User: The target is the phosphate-specific transport system accessory protein PhoU, from Oscillospiraceae.

Target sequence: MSVRSGFEKDMEQLHLRIIRLGGLVEEAINKSIASFEKYDHDLAQTVINDDKQIDDLEREVEAQCMRLLLRQQPVAKDLRAISAALKIVSDMERMGDHATEIAEISQRLRKPPSLPLLDHIPLMAHLAESMVKDSVNAYVHNDMALSHSVIERDDEVDQLFRKIQEEIIALLVQNKDDADETIDLLMIAKYIERIADHAESVADWVIFFLTGSLKNKPII

Starting minibinder: HRHHGPLRRMQRLFYLLLAYLIYGQTGNPNARRAIEHIQAGRDDEAQDAVDDFIVEVLSDPEFVLPTQNDGNEEIRRALQALIDEVDRQLNQ

Predicted complex (target, then binder):
Amino acid sequence: MSVRSGFEKDMEQLHLRIIRLGGLVEEAINKSIASFEKYDHDLAQTVINDDKQIDDLEREVEAQCMRLLLRQQPVAKDLRAISAALKIVSDMERMGDHATEIAEISQRLRKPPSLPLLDHIPLMAHLAESMVKDSVNAYVHNDMALSHSVIERDDEVDQLFRKIQEEIIALLVQNKDDADETIDLLMIAKYIERIADHAESVADWVIFFLTGSLKNKPII
Amino acid sequence: HRHHGPLRRMQRLFYLLLAYLIYGQTGNPNARRAIEHIQAGRDDEAQDAVDDFIVEVLSDPEFVLPTQNDGNEEIRRALQALIDEVDRQLNQ
Repeated sequence: MSVRSGFEKDMEQLHLRIIRLGGLVEEAINKSIASFEKYDHDLAQTVINDDKQIDDLEREVEAQCMRLLLRQQPVAKDLRAISAALKIVSDMERMGDHATEIAEISQRLRKPPSLPLLDHIPLMAHLAESMVKDSVNAYVHNDMALSHSVIERDDEVDQLFRKIQEEIIALLVQNKDDADETIDLLMIAKYIERIADHAESVADWVIFFLTGSLKNKPII
Repeated sequence: HRHHGPLRRMQRLFYLLLAYLIYGQTGNPNARRAIEHIQAGRDDEAQDAVDDFIVEVLSDPEFVLPTQNDGNEEIRRALQALIDEVDRQLNQ
């Protein structure tokens, strides 16, 4: 086998590892949200324990990106792919961190969430979960149209977060007895919004990988 | 509105190596700024500069990384030190 054939095999292994990482991150996000909505502390603990697997796989991908960069004669397309992969993996690892943060908050809730804000938080969570799934699928299938769809949905997440933020502020002014729980709900909503931001970033880097450009939108 | 996290050790090495390679070949100002920010521990600024030079340089389909950086001895020494550090990290 030629050196170029070994490089292409290593690129394929990088791709497969990122697909596996995306699946683990999707699962962690789904479980973290379910642990909050269903008041399931055991499920939350599973998310927290499984974060090591995400961290380990992320380190493997970083090392692989480095080996590929150091290999002889990467062409521009390969450099875009390796650079985009590292950015995407960083975004996915941040999503996993936020899933762990949601699970940690869920574990410290002393009673099932009973505040009237629950409809907007589950709506935002469902939207963010769909964006994560579609950003991973956009990477897997080189799907530019799906990438654009993910980016467009971020505006809706931002709107939902602003509504939740306003409702939480109003609750804090009116009812101080549950302030700690109300703050925890705001933090959960903020981590969900950050997960959606990272899904948008993944979609942006997929478009960069495919086209070599991001349209007039600023990168980060 | 985007959030950068702290740079992890291998990310830091990767971006620093890429920035030196690109700066040595092109003189790109954002590659130089990325080097400065990474070395100063300014991780948010570093990642902004990295994103900028990646898009500015790697958007060109004809760009090729140099096999060696022939023009600047300081950059060559920095690259070799980085390669040596990467080898240590990968062999742990």

All structures and binding effects here are computed predictions, untested by experiment.

Real talk, is R2H with L58K bad news for binding?

Expert: Yes, predicted binding suffers badly, so the starting design stays. Binder R2 hydrogen-bonds to target S201, while binder L58 rests against target L79 and R80. The variant cannot be placed reliably on PhoU, so its contacts are unknown. Burying a charged lysine beside target R80 could be costly, but either swap may contribute.

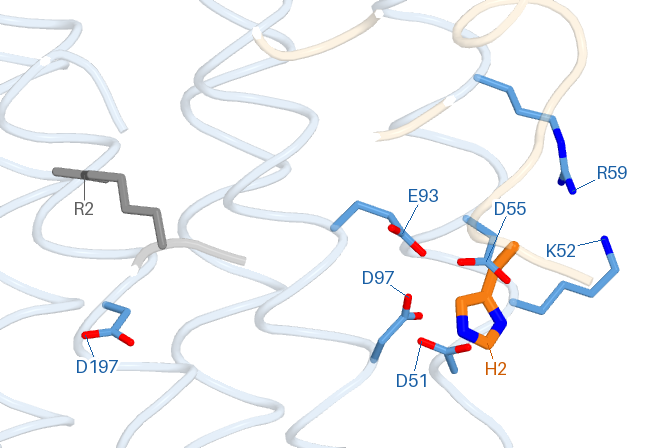
R2H is overlaid on the earlier pose near target E93, D97 and D197, with the old side chain gray, the new one orange and target residues blue. The close-ups each come from a single predicted structure, whose polar contacts are dashed; the text counts only contacts that most of the models share.

User: Are G5Y and Q11T tolerated without loss of affinity?

Expert: Yes, predicted affinity is about unchanged, and the starting design stays. Binder G5 only grazes target R94, whereas tyrosine lies against target R94, H98 and H198 and hydrogen-bonds to H98. Q11T trades a hydrogen bond with target S90 for one with target E62. The added contacts bring no clear net benefit.

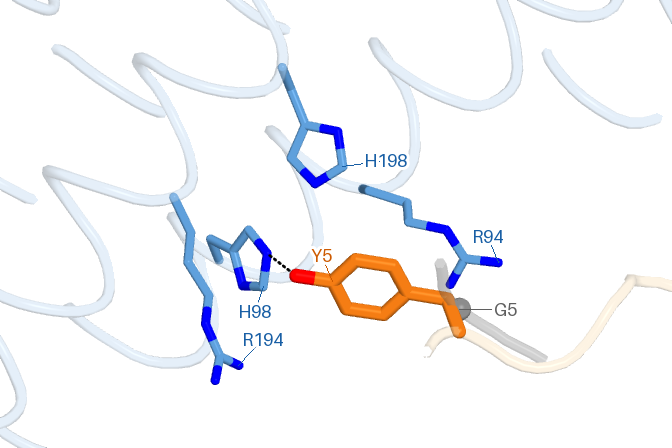
G5Y is shown with target R94, H98, R194 and H198.

User: Suppose R8T and T67K are present. Does this become a poorer binder?

Expert: No, it is predicted to be a better one, and becomes the best design so far. Binder loop residue R8 forms salt bridges with target E58 and E93, but sits near the positive target R94. Threonine instead hydrogen-bonds to target E62, as binder Q11 now does too. Relief of repulsion may outweigh the lost bridges. Binder position 67 makes no lasting contact either way, though T67K could act indirectly.

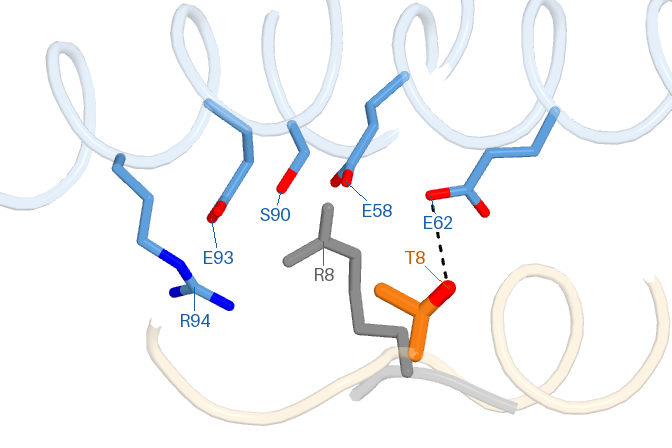
R8T is shown with target E58, E62, E93 and R94.

User: If the variant with L17H and Q47R is made, does it lose grip?

Expert: Yes, its modelled grip loosens, so neither swap is kept. In the binder's first helix, L17 meets target L69 and L70. Histidine keeps those contacts and adds target M66, but its polar ring probably suits this greasy patch less well. Q47R turns a glancing contact with target K87 into a close approach of like charges.

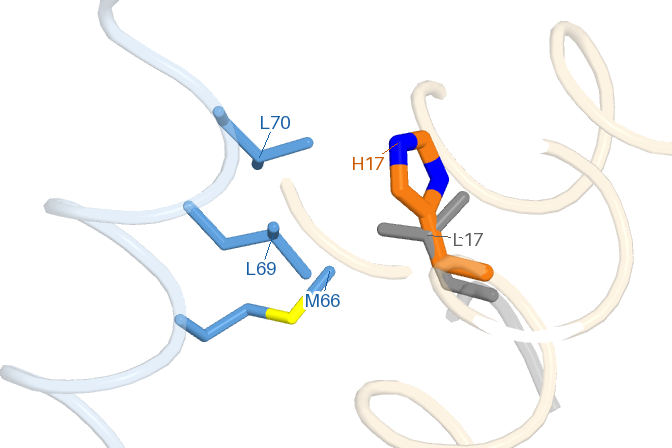
L17H is shown with target M66, L69 and L70.

User: Should P6Y and M10H go into the affinity-maturation round?

Expert: No, together they are predicted to undermine binding. Binder position 6 keeps its backbone hydrogen bond to target R94. Binder M10 lies against target E62 and M66, and histidine adds a hydrogen bond to E62 and contact with target R59. However, binder Q11 loses its bond to target E62, and binder I54 leaves target W205. The new polar contact may merely displace an existing one.

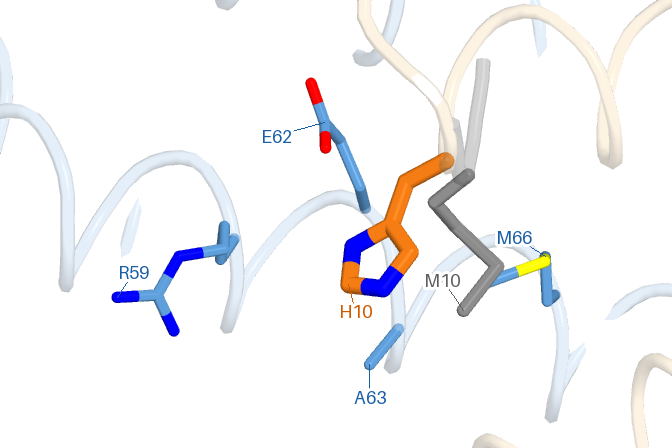
M10H is shown with target R59, E62 and M66.

User: Is P61D with D87E a neutral change as far as binding goes?

Expert: No, it is predicted to be beneficial, and both swaps join the best design so far. Binder loop residue P61 only skims target A76 and R80, while aspartate forms a salt bridge with R80. In the binder's fourth helix, D87 has no stable partner, but the longer glutamate reaches target R71. Both acids complement target arginines, so either may supply the gain.

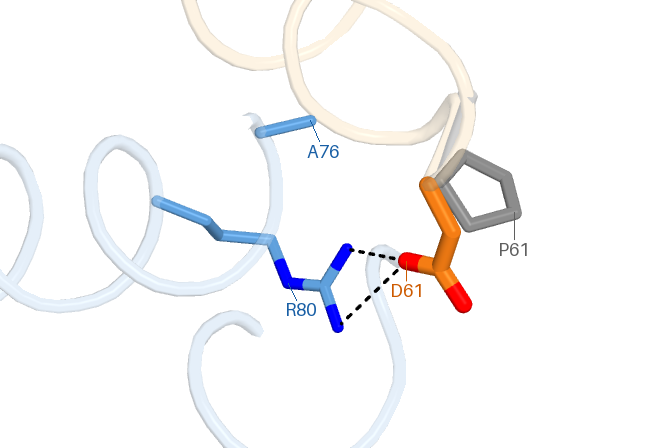
P61D is shown with target A76 and R80.

User: Are L58I and V86Y bad news for binding?

Expert: Yes, computed binding suffers greatly, and both are dropped. Binder I58 keeps leucine's contacts with target L79 and R80. Binder V86 nestles against target M66 and L70, whereas tyrosine leaves that patch and only brushes target R59 and A63. Binder V55 also loses target F208. The ring may be too bulky for valine's site, although isoleucine's different branching could matter too.

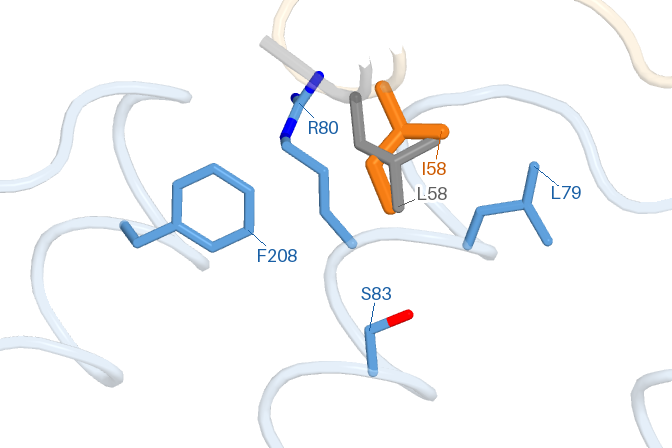
L58I is shown with target L79, R80, S83 and F208.

User: Are I54V and L90I tolerated without loss of affinity?

Expert: No, predicted affinity falls, so neither is kept. In the binder's third helix, I54 spans target S83, W205 and F208, but the smaller valine reaches only F208. L90I keeps target M66 and R67 while losing A63. Thinner packing plausibly explains the decline, despite a new salt bridge from binder D52 to target K217.

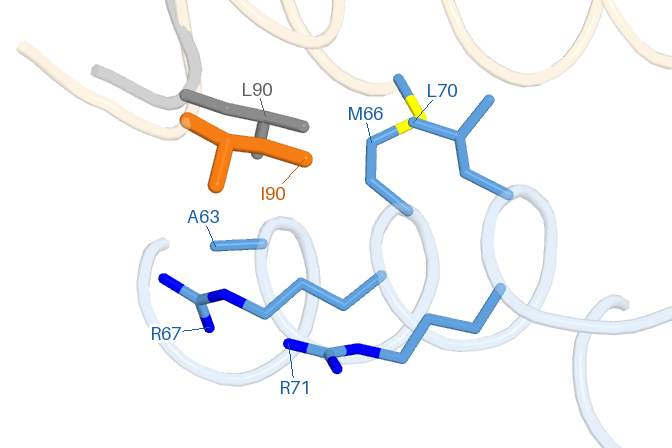
L90I is shown with target A63, M66 and R67.

User: Suppose P6D and F14L are present. Is the result a poorer binder?

Expert: Yes, a poorer one is predicted, and the pair is set aside. Binder F14 fills a hydrophobic site formed by target C65, M66, L69, I82 and L86. Leucine picks up target E62 but no longer reaches L69 or I82, suggesting it underfills the site. P6D also loses the backbone hydrogen bond to target R94, so the cost may be shared.

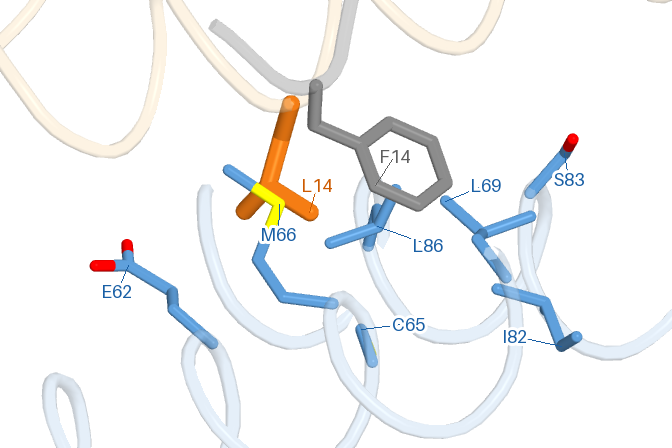
F14L is shown with target C65, M66, L69, I82 and L86.

User: If the variant with H4Y and I54L is made, does it lose grip?

Expert: No, its grip is expected to tighten, making it the best design so far. Binder H4 grazes target K87, and tyrosine there finds no lasting partner. Binder L54 meets target S83, W205 and F208 just as isoleucine does, while binder L58 gains contact with F208. Leucine's shape may seat the helix better on these aromatic rings, but the contacts change little and neither swap is tested alone.

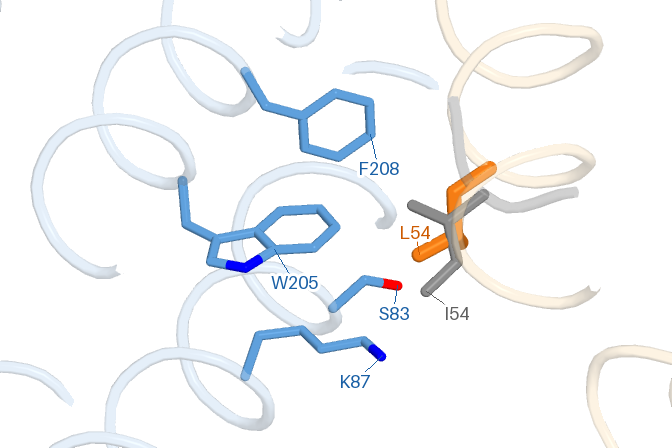
I54L is shown with target S83, K87, W205 and F208.

User: Real talk, is G5A with F63D bad news for binding?

Expert: Yes, predicted binding drops sharply, so both are left out. Binder F63 covers target L79 and makes a backbone-to-backbone hydrogen bond with target A76. Aspartate preserves the bond but loses the packing, and its charge probably suits that hydrophobic spot poorly. G5A gives up a faint contact with target R94, and binder H3 loses its hydrogen bond to target D197.

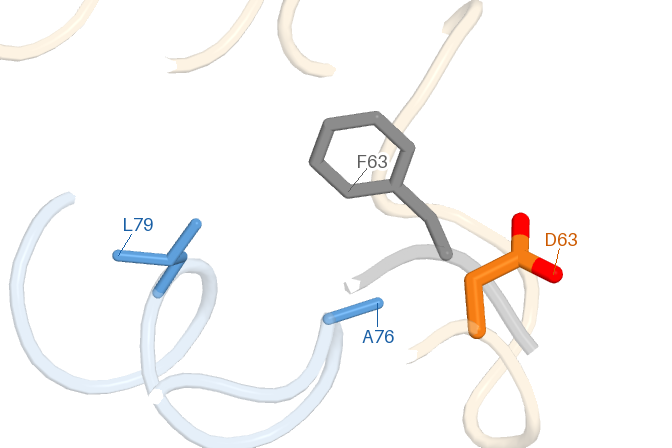
F63D is shown with target A76 and L79.

User: Can the binder tolerate L13N and F14Q without losing affinity?

Expert: No, a large loss of affinity is predicted, and neither carries forward. Binder position 13 only skims target M66 with either side chain. Binder Q14 hydrogen-bonds to the backbone of target E62 and retains target M66 and L86, but loses the ring's contacts with C65, L69 and I82. A polar bond seems a poor substitute for filling this hydrophobic site.

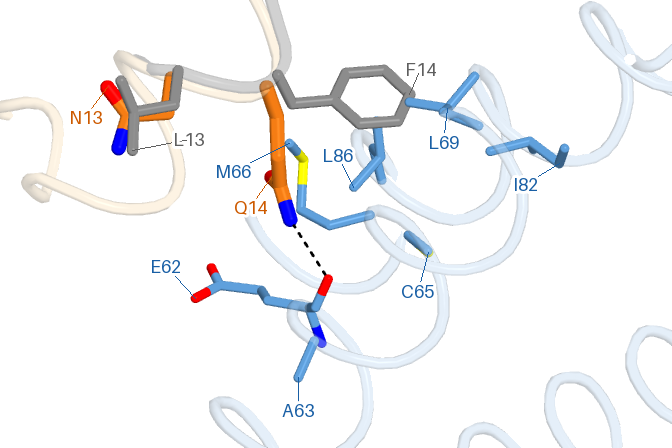
F14Q and L13N are shown with target E62, C65, M66, L69, I82 and L86.

User: Suppose the design carries L13I and F63I. Does it bind more poorly?

Expert: Yes, it is modelled as a poorer binder, so the best design so far stands. Binder I13 sits more firmly against target M66 than leucine does. Binder I63 keeps the backbone bond to target A76 but loses target L79, and binder H3 again lets go of target D197. Hydrophobicity alone seems insufficient at binder position 63, where the ring's reach may matter.

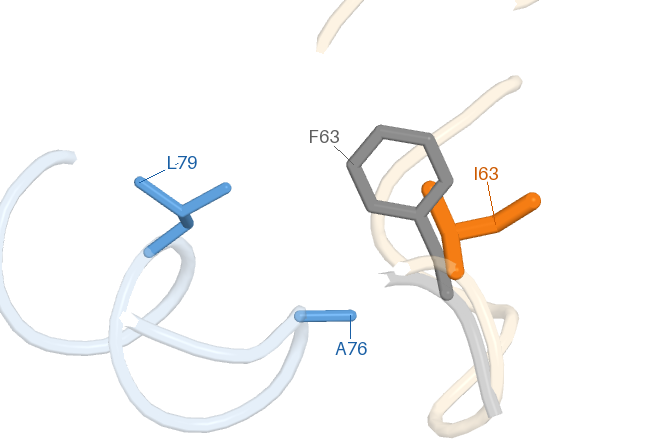
F63I is shown with target A76 and L79.

User: Does a variant with V55A and L90M lose grip on the target?

Expert: Yes, its predicted grip loosens, and both swaps are dropped. Binder V55 touches target F208 and L214, while the shorter alanine keeps only L214. L90M retains target R67 but exchanges A63 for M66. Hydrogen bonds also shift, with binder Q11 moving from target E62 to S90 and binder H3 losing target D197. Reduced coverage of target F208 is one plausible cause.

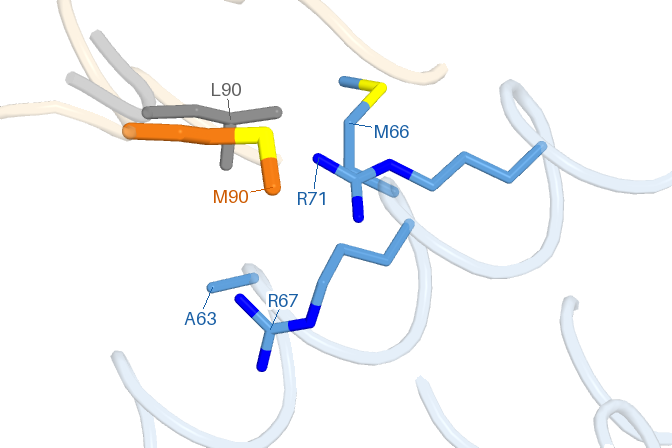
L90M is shown with target A63, M66 and R67.

User: Should Q11N and L17F go into affinity maturation?

Expert: No, the pair is expected to weaken binding. Binder N11 still touches target E62 and L86, but hydrogen-bonds to target S90 in place of E62. Binder F17 adds target M66 to leucine's contacts with L69 and L70, while binder L54 loses target F208. The shorter amide or the larger ring may shift how the helices sit.

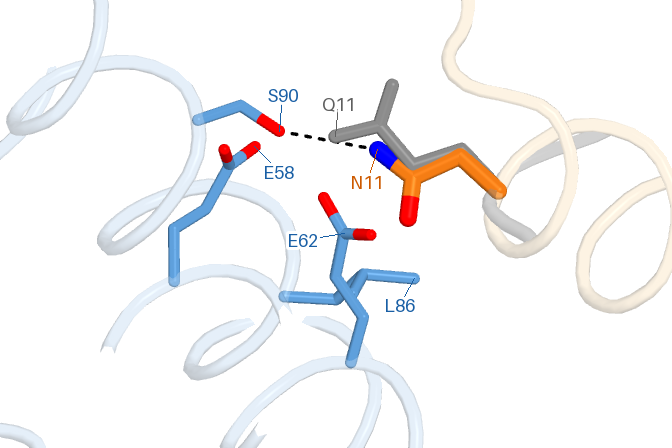
Q11N is shown with target E62, L86 and S90.

User: Is L13E with L90Y neutral for binding?

Expert: No, it is computed to be detrimental and is not kept. Binder E13, like leucine, hardly reaches target M66, but it brings a charge near that nonpolar residue. Binder Y90 touches target M66 and gives up leucine's hold on target A63 and R67. Every replacement tried at binder position 90 loses target A63, hinting that leucine fits best, though each comes with another swap.

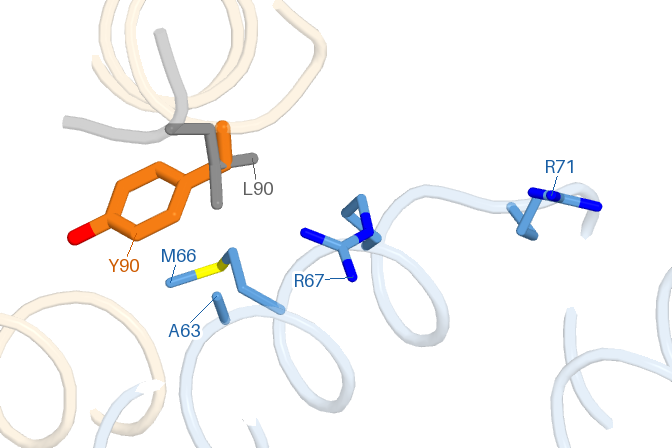
L90Y is shown with target A63, M66 and R67.

User: Do Q11Y and L18R belong in the affinity-maturation round?

Expert: No, they are predicted to undermine binding severely. Binder Q11 hydrogen-bonds to target E62 and lies against target L86, while binder L18 lightly contacts target L69, L79 and S83. No dependable bound arrangement emerges for the variant, so contacts cannot explain the result. Crowding by tyrosine and a charge among the target's leucines are both possibilities.

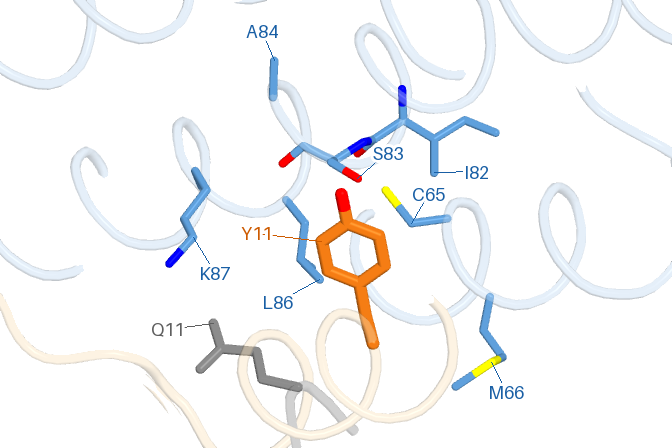
Q11Y is overlaid on the earlier pose near target C65, M66, I82 and L86.

User: Which design comes out best overall?

Expert: The one carrying H4Y, R8T, I54L, P61D, T67K and D87E. It is predicted to bind far better than the start, with a confidently modelled interface.

Final sequence: HRHYGPLTRMQRLFYLLLAYLIYGQTGNPNARRAIEHIQAGRDDEAQDAVDDFLVEVLSDDEFVLPKQNDGNEEIRRALQALIDEVERQLNQ

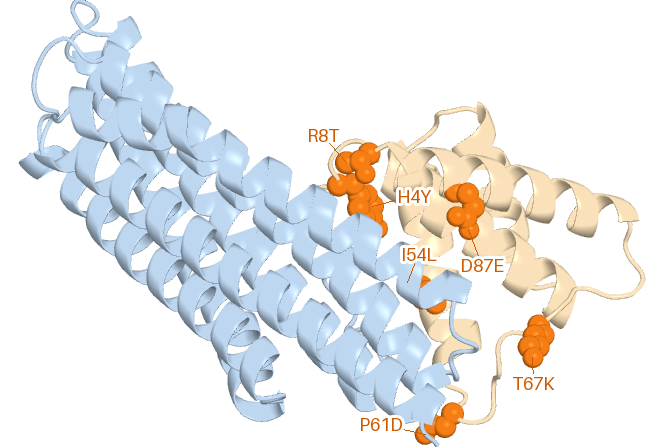
The final complex shows the target in pale blue and the binder in pale orange, with side chains that differ from the start as orange spheres.

User: What does this target want from a binder?

Expert: The predictions favor closely fitted hydrophobic side chains, although paired swaps make each position's role an inference. Binder F14 supplies an aromatic ring among target C65, M66, L69, I82 and L86. Beside it, the nonpolar binder residues M10, L17, V86 and L90 cover the target helix from E62 to L70. Binder L54, V55 and L58 gather aliphatic side chains around target F208, and binder F63 lays its ring on target L79 while its backbone bonds to target A76.

Around that core, the predictions favor neutral hydrogen-bond donors at binder T8 and Q11 facing target E62, and acids at binder D51 and D61 facing target K87 and R80, respectively. Binder E87 can reach target R71, but that bridge is not evident in the final complex.

They disfavor smaller or polar replacements for binder F14 and F63, trimming binder positions 54 and 55, rings at 17, 86 and 90, and positive charge at 18, 47 and 58. Extra contacts at the edges do not appear to make up for disturbing the hydrophobic core.